Changing a minibinder against a bacterial cupin

The target is a bacterial cupin type-2 domain-containing protein.

Target sequence: MGYFWFLGKGTKKMTNDGAKETKTKGAYKAGDGSYFFDVESLTGLKAGPDYADTFGPVVEGELTQVGIMTIPAGESSDPHTHPNEQWIYQLKGRAKMVIDGQEREVVPGDLVYIPANTVHTAQILPGEDSHFFTCKDLRHGIAGTPVGEARK

Starting binder sequence: DERTIRQLARFLSQEAEELREARRNGRGDEISPSELRSFRRMVRIFVRHLARYRRENRDDDDDDDELRRFDRLYFILHENGWGSEEDERWYRR

Backbone model:
């Protein structure tokens, strides 16, 4: 979104001198010397607060973004969509997921694919928090759009 | 689990400081109701995880540096009006 007229309105330039901004507030930017990340020391962000209890650190590269995310036991990610396609690798905990109407229990070691603009949900089973790795393309930031009423 | 509470504590410490700074500088009304509701939800989740952490680590409370940091965060959050009475009863049990 580097339209010239916006740059002339006294706002800071969208790019200058090699500075790089993230598309998601609170995400980290990889590249330019930053190649190795101690995830346990990173500060997380809330992904999709209008529909989800998902939080964790997010790192953006050039074409993709990744997150080491948590949804606490018993909490959820309500029905939502996003224009990014998404991969999830389940690290810990169990979730009941619905993707395009198909329901499955997702357990550690499972790989999940969510197509772009596809309605999906996750309900974390009680007893154990869900931890998962996720990767999305970087056409947009990490948050999606709830289907139906947003959370109050 | 311990990963969850550490992540919650790190996130909430940063957000709490940003909120306190905004209030001190007269920018408290720039915080949307939606952002504040989201923050309070995370506080409730943190308090429940802290209560669990305390029960599981009852021995050596005085020697647990992480517990001291979590308890300090709890009191900062409560002192600034971001806790709830329901969650306080959980914490004090």
């Amino acid at each position: 979104m580097g339209y010239f007229w916006f740059l002339g309105k006294g706002t800071k330039k969208m790019t200058n001198d090699g500075a790089k901004e993230t598309k998601t507030k609170g995400a980290y930017k990889a590249g330019d010397g930053s190649y190795f990340f101690d995830v346990e020391s990173l500060t997380g962000l809330k992904a999709g607060p209008d529909y989800a209890d998902t939080f964790g650190p997010v790192v953006e590269g050039e074409l993709t973004q990744v997150g080491i995310m948590t949804i606490p036991a018993g909490e959820s990610s309500d029905p939502h969509t996003h224009p990014n396609e998404q991969w999830i690798y389940q690290l810990k905990g169990r979730a009941k997921m619905v993707i395009d109407g198909q329901e499955r229990e997702v357990v550690p070691g499972d790989l999940v694919y969510i197509p772009a603009n596809t309605v999906h949900t996750a309900q974390i089973l009680p007893g154990e928090d869900s931890h998962f790795f996720t990767c999305k393309d970087l056409r947009h930031g990490i948050a999606g759009t709830p289907v139906g009423e947003a959370r109050k | 689990d311990e990963r969850t509470i550490r992540q919650l504590a790190r996130f909430l410490s940063q957000e709490a400081e940003e909120l306190r700074e905004a209030r001190r500088n007269g920018r408290g009304d720039e915080i949307s109701p939606s952002e504040l509701r989201s923050f309070r939800r995370m506080v409730r989740i943190f308090v429940r995880h802290l209560a669990r952490y305390r029960r599981e680590n009852r021995d050596d409370d005085d020697d647990d540096d992480e517990l001291r940091r979590f308890d300090r965060l709890y009191f900062i959050l409560h002192e600034n009006g971001w806790g709830s009475e329901e969650d306080e009863r959980w914490y004090r049990r």

Every structure and outcome here is a computed prediction, and none has been confirmed by experiment.

1. What does Q14Y do to the predicted interaction with the target? Nothing notable, so the reference, meaning the best design so far, is still the starting binder. Q14 in the binder's first helix rests against target T43, and tyrosine does the same. The pose shifts and binder D1 loses its packing against target D129, but the larger ring brings no evident advantage.

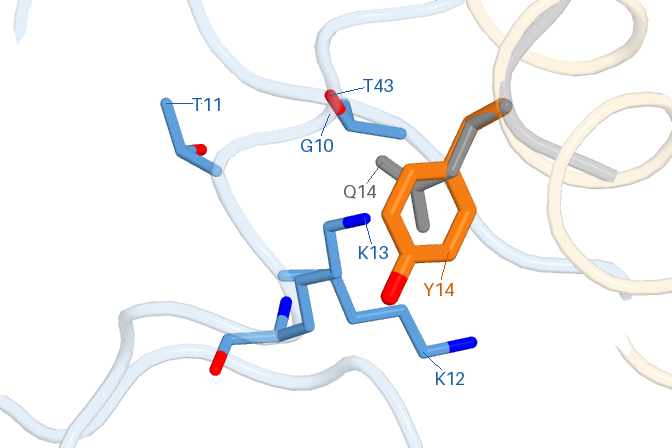
Q14Y near target T43 and G10 to K13, with the old binder laid onto the new pose, the old side chain gray, the new one orange and target residues blue. Each close-up shows one of several predicted models, with close polar atoms joined by dashes; a bond that most other predictions lack is treated as absent in the text.

2. Should T4H be avoided? Yes, predicted binding drops sharply. T4, early in the first helix, sits against target T70 and D129 and hydrogen bonds to D129. The histidine variant cannot be placed reliably on the target, so its contacts are unknown. A plausible reading is that a small hydroxyl-bearing side chain fits here and a ring does not.

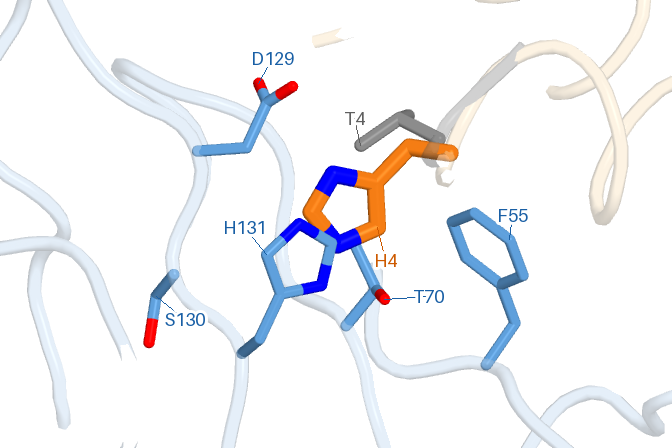
T4H laid onto the earlier design's pose, near target F55, T70, D129 and H131.

3. Should we expect D1N to boost binding? No, expect a steep decline. The binder's N-terminal D1 forms a salt bridge with target K92, hydrogen bonds to H131 and makes a backbone hydrogen bond with D129. Asparagine has nearly the same shape but no charge, and the variant has no dependable pose. This suggests that the attraction to K92 outweighs any repulsion from the nearby acidic D129.

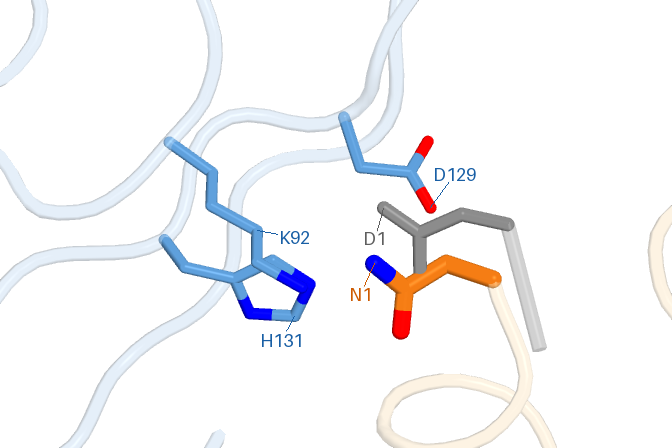
D1N with target K92, D129 and H131.

4. If the reference acquires I45V, which way does predicted binding move? Downward. I45 in the binder's second helix lies against P72 in a target loop. Valine still reaches that proline, but binder D1 loses its packing with target D129, and binder F11 with target L45. Being one carbon smaller, valine probably fills the space less well.

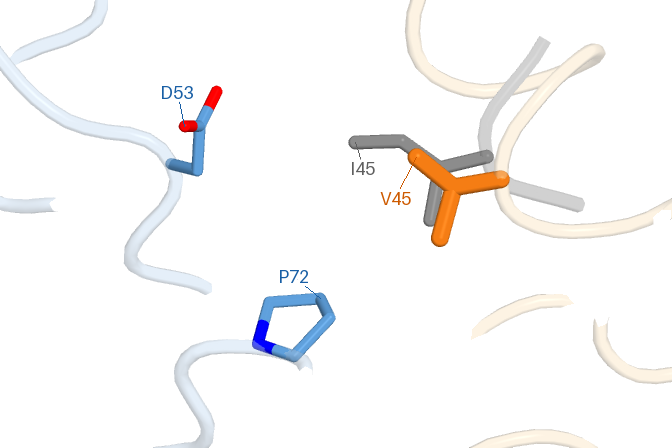
I45V with target D53 and P72.

5. Would dropping R10H from the panel mean missing a better binder? No, predicted binding declines. R10 in the first helix stretches along target S41 and T43, whereas histidine only grazes L42 and T43. Binder H49 gains packing against target D129 while D1 loses it. Arginine's reach seems to be what this patch needs, although its charge could matter too.

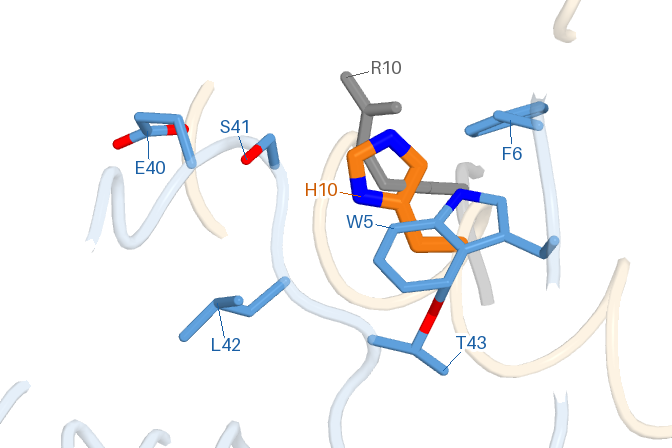
R10H with target E40, S41, L42 and T43.

6. Is the M42Y variant a predicted improvement or a regression? An improvement, and it becomes the reference. M42 in the second helix touches target K46 and F55. Tyrosine keeps both, adds D53 and hydrogen bonds to the backbone of T54. Elsewhere, binder E15 gains a salt bridge with target K46, while binder F11 and Q14 lose touch with target L45 and T43, respectively. Broader coverage of this target loop may explain the gain, but several contacts change at once.

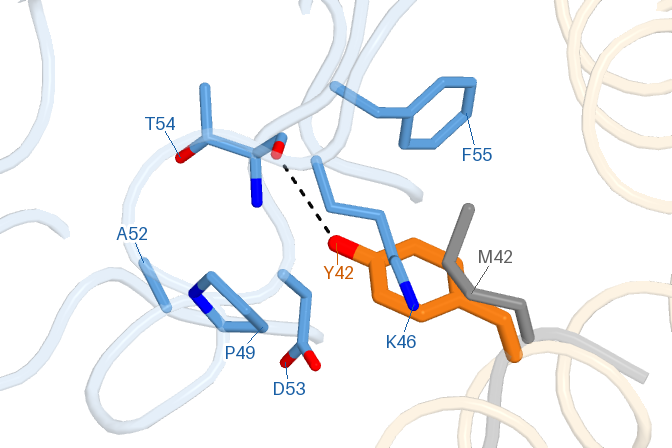
M42Y with target K46, D53, T54 and F55.

7. What does Q7K do to the modelled interaction? It loosens it. In the current reference, Q7 of the first helix leans on target F55 and hydrogen bonds to the backbone of L42 and G44. Lysine keeps F55 but bonds to T70 and the backbone of I68, and the pose shifts, with binder H49 settling against target D129. The new bonds apparently do not replace what glutamine's neutral amide provides.

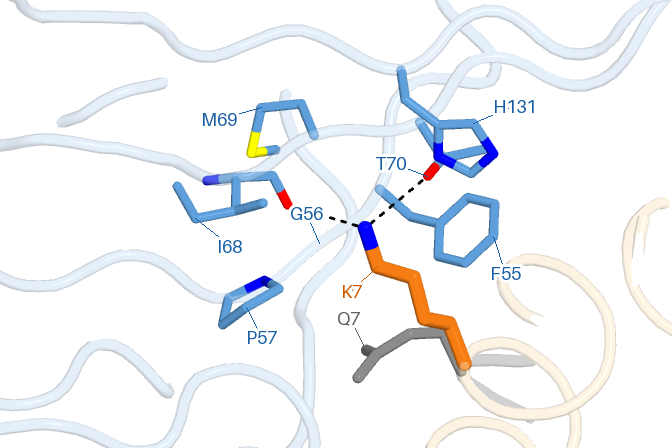
Q7K with target F55, P57, I68 and T70.

8. Should Y42F be avoided? No, it boosts predicted binding and is carried forward. Phenylalanine keeps tyrosine's contacts with target K46, D53 and F55 and gives up the hydrogen bond to the T54 backbone, so that bond appears dispensable. The contacts do not show why losing it helps. One possibility is that burying the hydroxyl costs more than its bond repays.

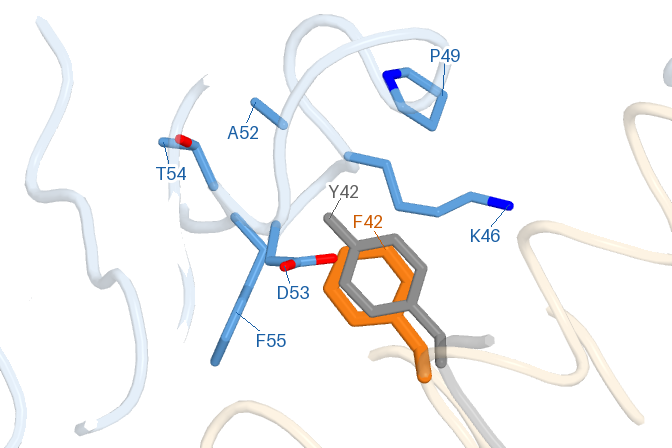
Y42F with target K46, D53, T54 and F55.

9. Should we expect V47T to boost binding? No, expect essentially no change, and the reference keeps valine. Position 47 is in the second helix, but neither residue makes a lasting contact with the target. Threonine is close to valine in shape, and its hydroxyl finds no target partner.

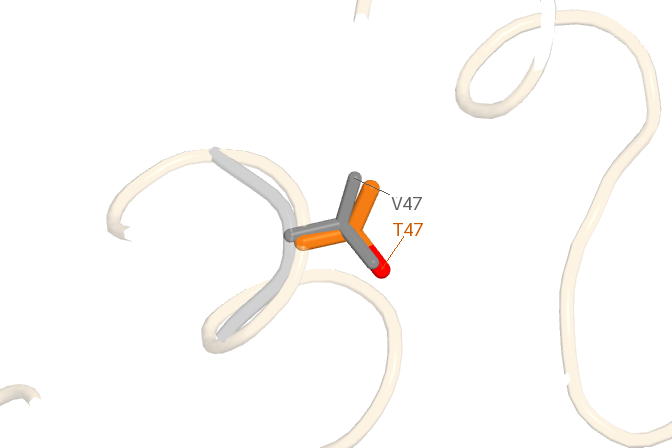
V47T, with no target residue close enough to be drawn.

10. If the reference acquires E2D, which way does predicted binding move? Probably nowhere, so E2 stays. Although it adjoins the sensitive D1, this residue at the start of the first helix does not engage the target as either acid. Shortening it while keeping its charge seems to matter little.

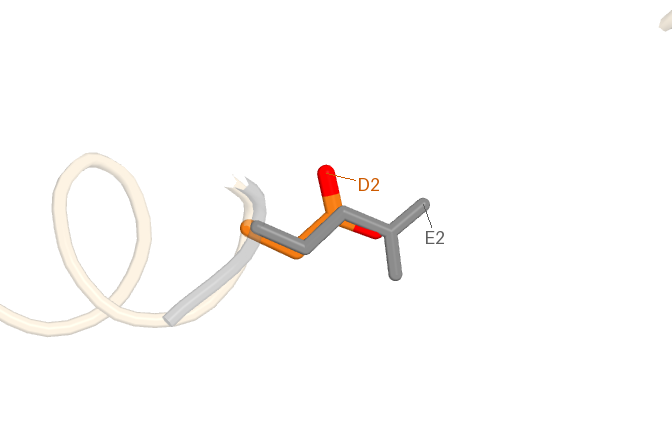
E2D, with no target residue near enough to show.

11. Would dropping R3Y from the panel mean missing a better binder? Yes, it is predicted to bind better, and it becomes the reference. R3 in the first helix forms a salt bridge with target E40 and touches H131. Tyrosine gives up the charge pair and lies against both residues, while binder R41 gains contact with target R151. A broad ring may suit this surface better than a flexible, charged chain, even beside an acid.

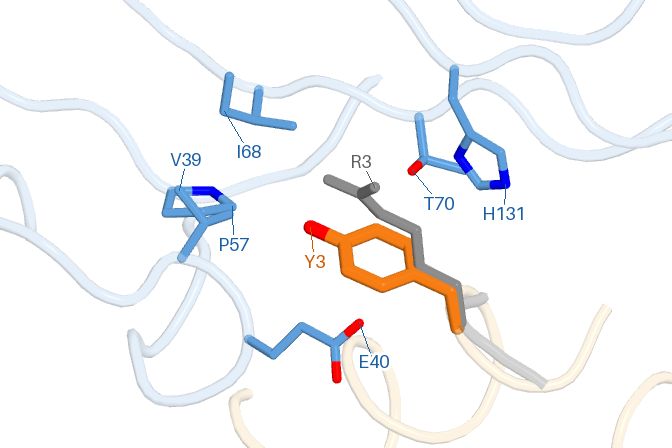
R3Y with target V39, E40, P57 and H131.

12. Is the I45A variant a predicted improvement or a regression? A regression. In this reference, binder I45 touches target D53 as well as P72, and alanine holds on to neither. Together with the valine result, this suggests that the second helix needs enough nonpolar bulk here to span the gap to the target.

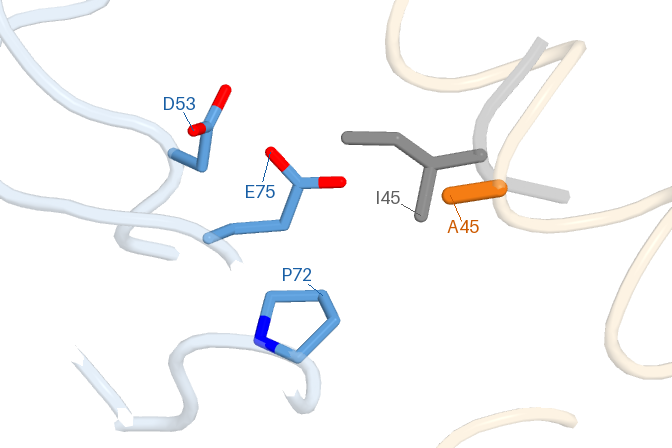
I45A with target D53, P72 and E75.

13. What does R37A do to the computed interaction? It leaves it about the same, and the change is not kept. R37 in the second helix only brushes K152, the target's last residue, and alanine does likewise. Binder I45 picks up target E75 without a clear benefit. The long, charged side chain seems to contribute little at this edge.

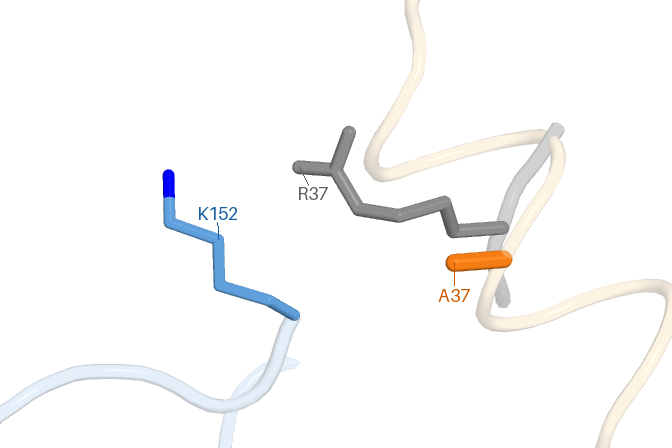
R37A with target K152.

14. Should F11L be avoided? No, predicted binding rises, and the variant is the new reference. F11 in the first helix covers target G44, K46 and F55, and leucine keeps K46 and F55. Binder Q7 trades target F55 and its G44 backbone bond for contact with P57. Binder R41 leaves target R151 and forms a salt bridge with E75, which binder I45 now also touches. The smaller nonpolar side chain may let both helices settle more favorably.

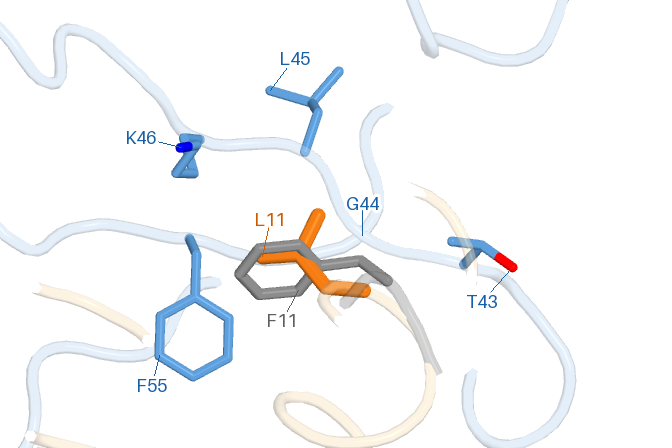
F11L with target G44, L45, K46 and F55.

15. Should we expect D1E to boost binding? No, expect a large drop. Glutamate keeps the charge and the contacts with target H131, but loses the K92 salt bridge and the backbone hydrogen bond with D129, whose like charge remains close. Binder Q7 and H49 also lose their packing with target P57 and D129, respectively. Taken with D1N, this implies that the site needs both aspartate's charge and its short length.

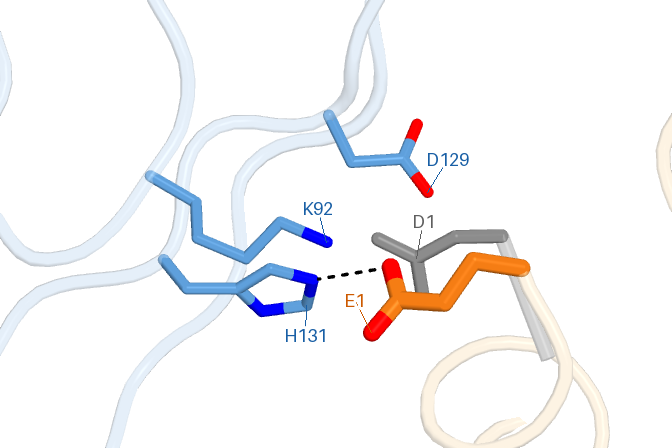
D1E with target K92, D129 and H131.

16. If the reference acquires D61G, which way does predicted binding move? It stays about flat, and D61 is retained. This position lies far along the second helix, where neither residue has a persistent target contact. Glycine generally destabilizes helices, so a neutral result for binding says little about its effect on the binder's own stability.

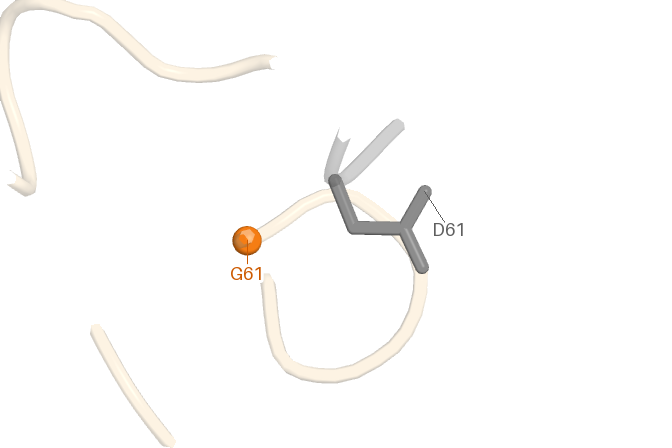
D61G, with no target residue within drawing range.

17. Would dropping F42M from the panel mean missing a better binder? No, it is predicted to bind about the same, so F42 stays. Methionine keeps target D53 and F55 and loses K46, while binder E15 and Q7 gain packing with target K46 and F55, respectively. This restores the starting residue, but in a binder that now carries Y3 and L11, and methionine now reaches D53. The benefit of a ring at position 42 therefore seems to depend on the rest of the design.

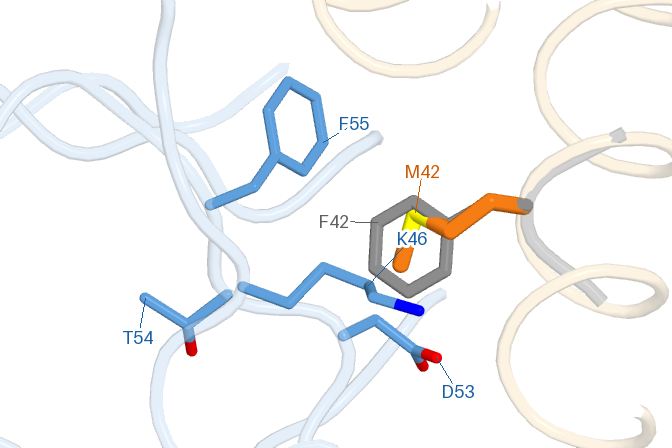
F42M with target K46, D53, T54 and F55.

18. Is the I45W variant a predicted improvement or a regression? A severe regression. Binder I45 touches target D53, P72 and E75, and tryptophan keeps P72 and E75 but loses D53. Farther off, binder Q7 parts from target P57, and H49 no longer nestles against target D129. The large ring probably disturbs how the whole binder sits. With valine and alanine also worse, the site appears to accept only a narrow range of sizes.

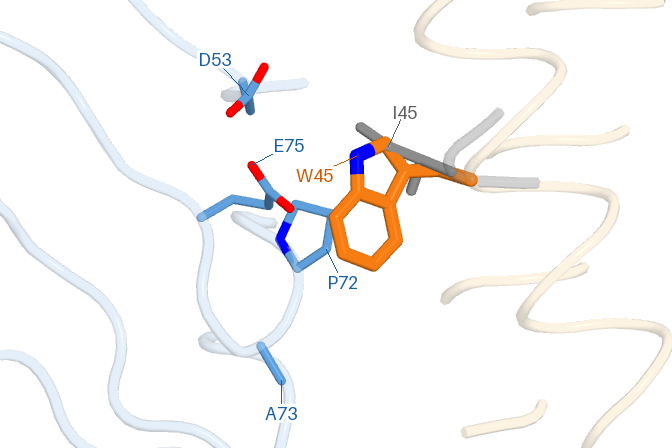
I45W with target D53, P72, A73 and E75.

The best design overall is R3Y+F11L+M42F, with position 42 reached by way of tyrosine. It is predicted to bind far better than the starting binder, and its interface is modelled with confidence.

Final binder sequence: DEYTIRQLARLLSQEAEELREARRNGRGDEISPSELRSFRRFVRIFVRHLARYRRENRDDDDDDDELRRFDRLYFILHENGWGSEEDERWYRR

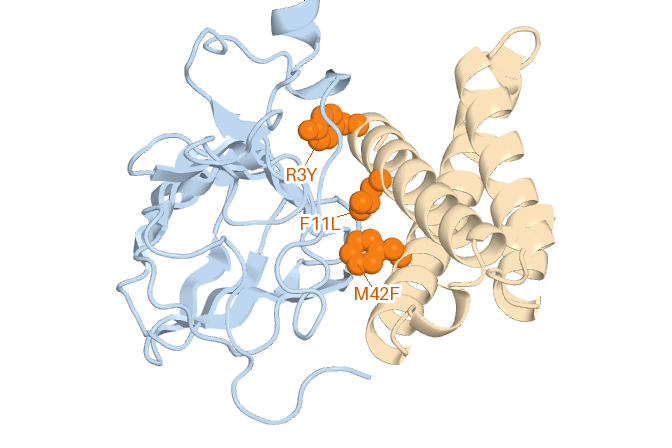
The whole final complex, with the target pale blue, the binder pale orange and the side chains that differ from the start as orange spheres.

Against this target, the predictions favor a precise polar anchor at the binder's N-terminus: aspartate at position 1 to pair with target K92, and threonine at 4 to hydrogen bond with target D129 and H131. Along the first helix, they favor tyrosine at 3 against target E40 and H131, glutamine at 7 by the target's L42 backbone, and a long arginine at 10 along target S41 and T43.

Around target K46, D53 and F55, the predictions favor nonpolar side chains: leucine at 11 and phenylalanine at 42, where methionine does about as well in the final setting. Position 45 is best filled by the mid-sized isoleucine against target P72. The final model also has salt bridges from binder R6 to target E40, E15 to target K46, and R41 to target D53 and E75, though no variant tests those binder positions.

The predictions argue most strongly against neutralizing or lengthening D1, histidine at 4 and tryptophan at 45. They also disfavor shrinking I45, lysine at 7 and histidine at 10, while the changes tried at 2, 14, 37, 47 and 61 make little difference. Fit appears to count for more than adding polar bonds, since the design gains both when a hydrogen bond is removed at 42 and when a salt bridge is replaced at 3.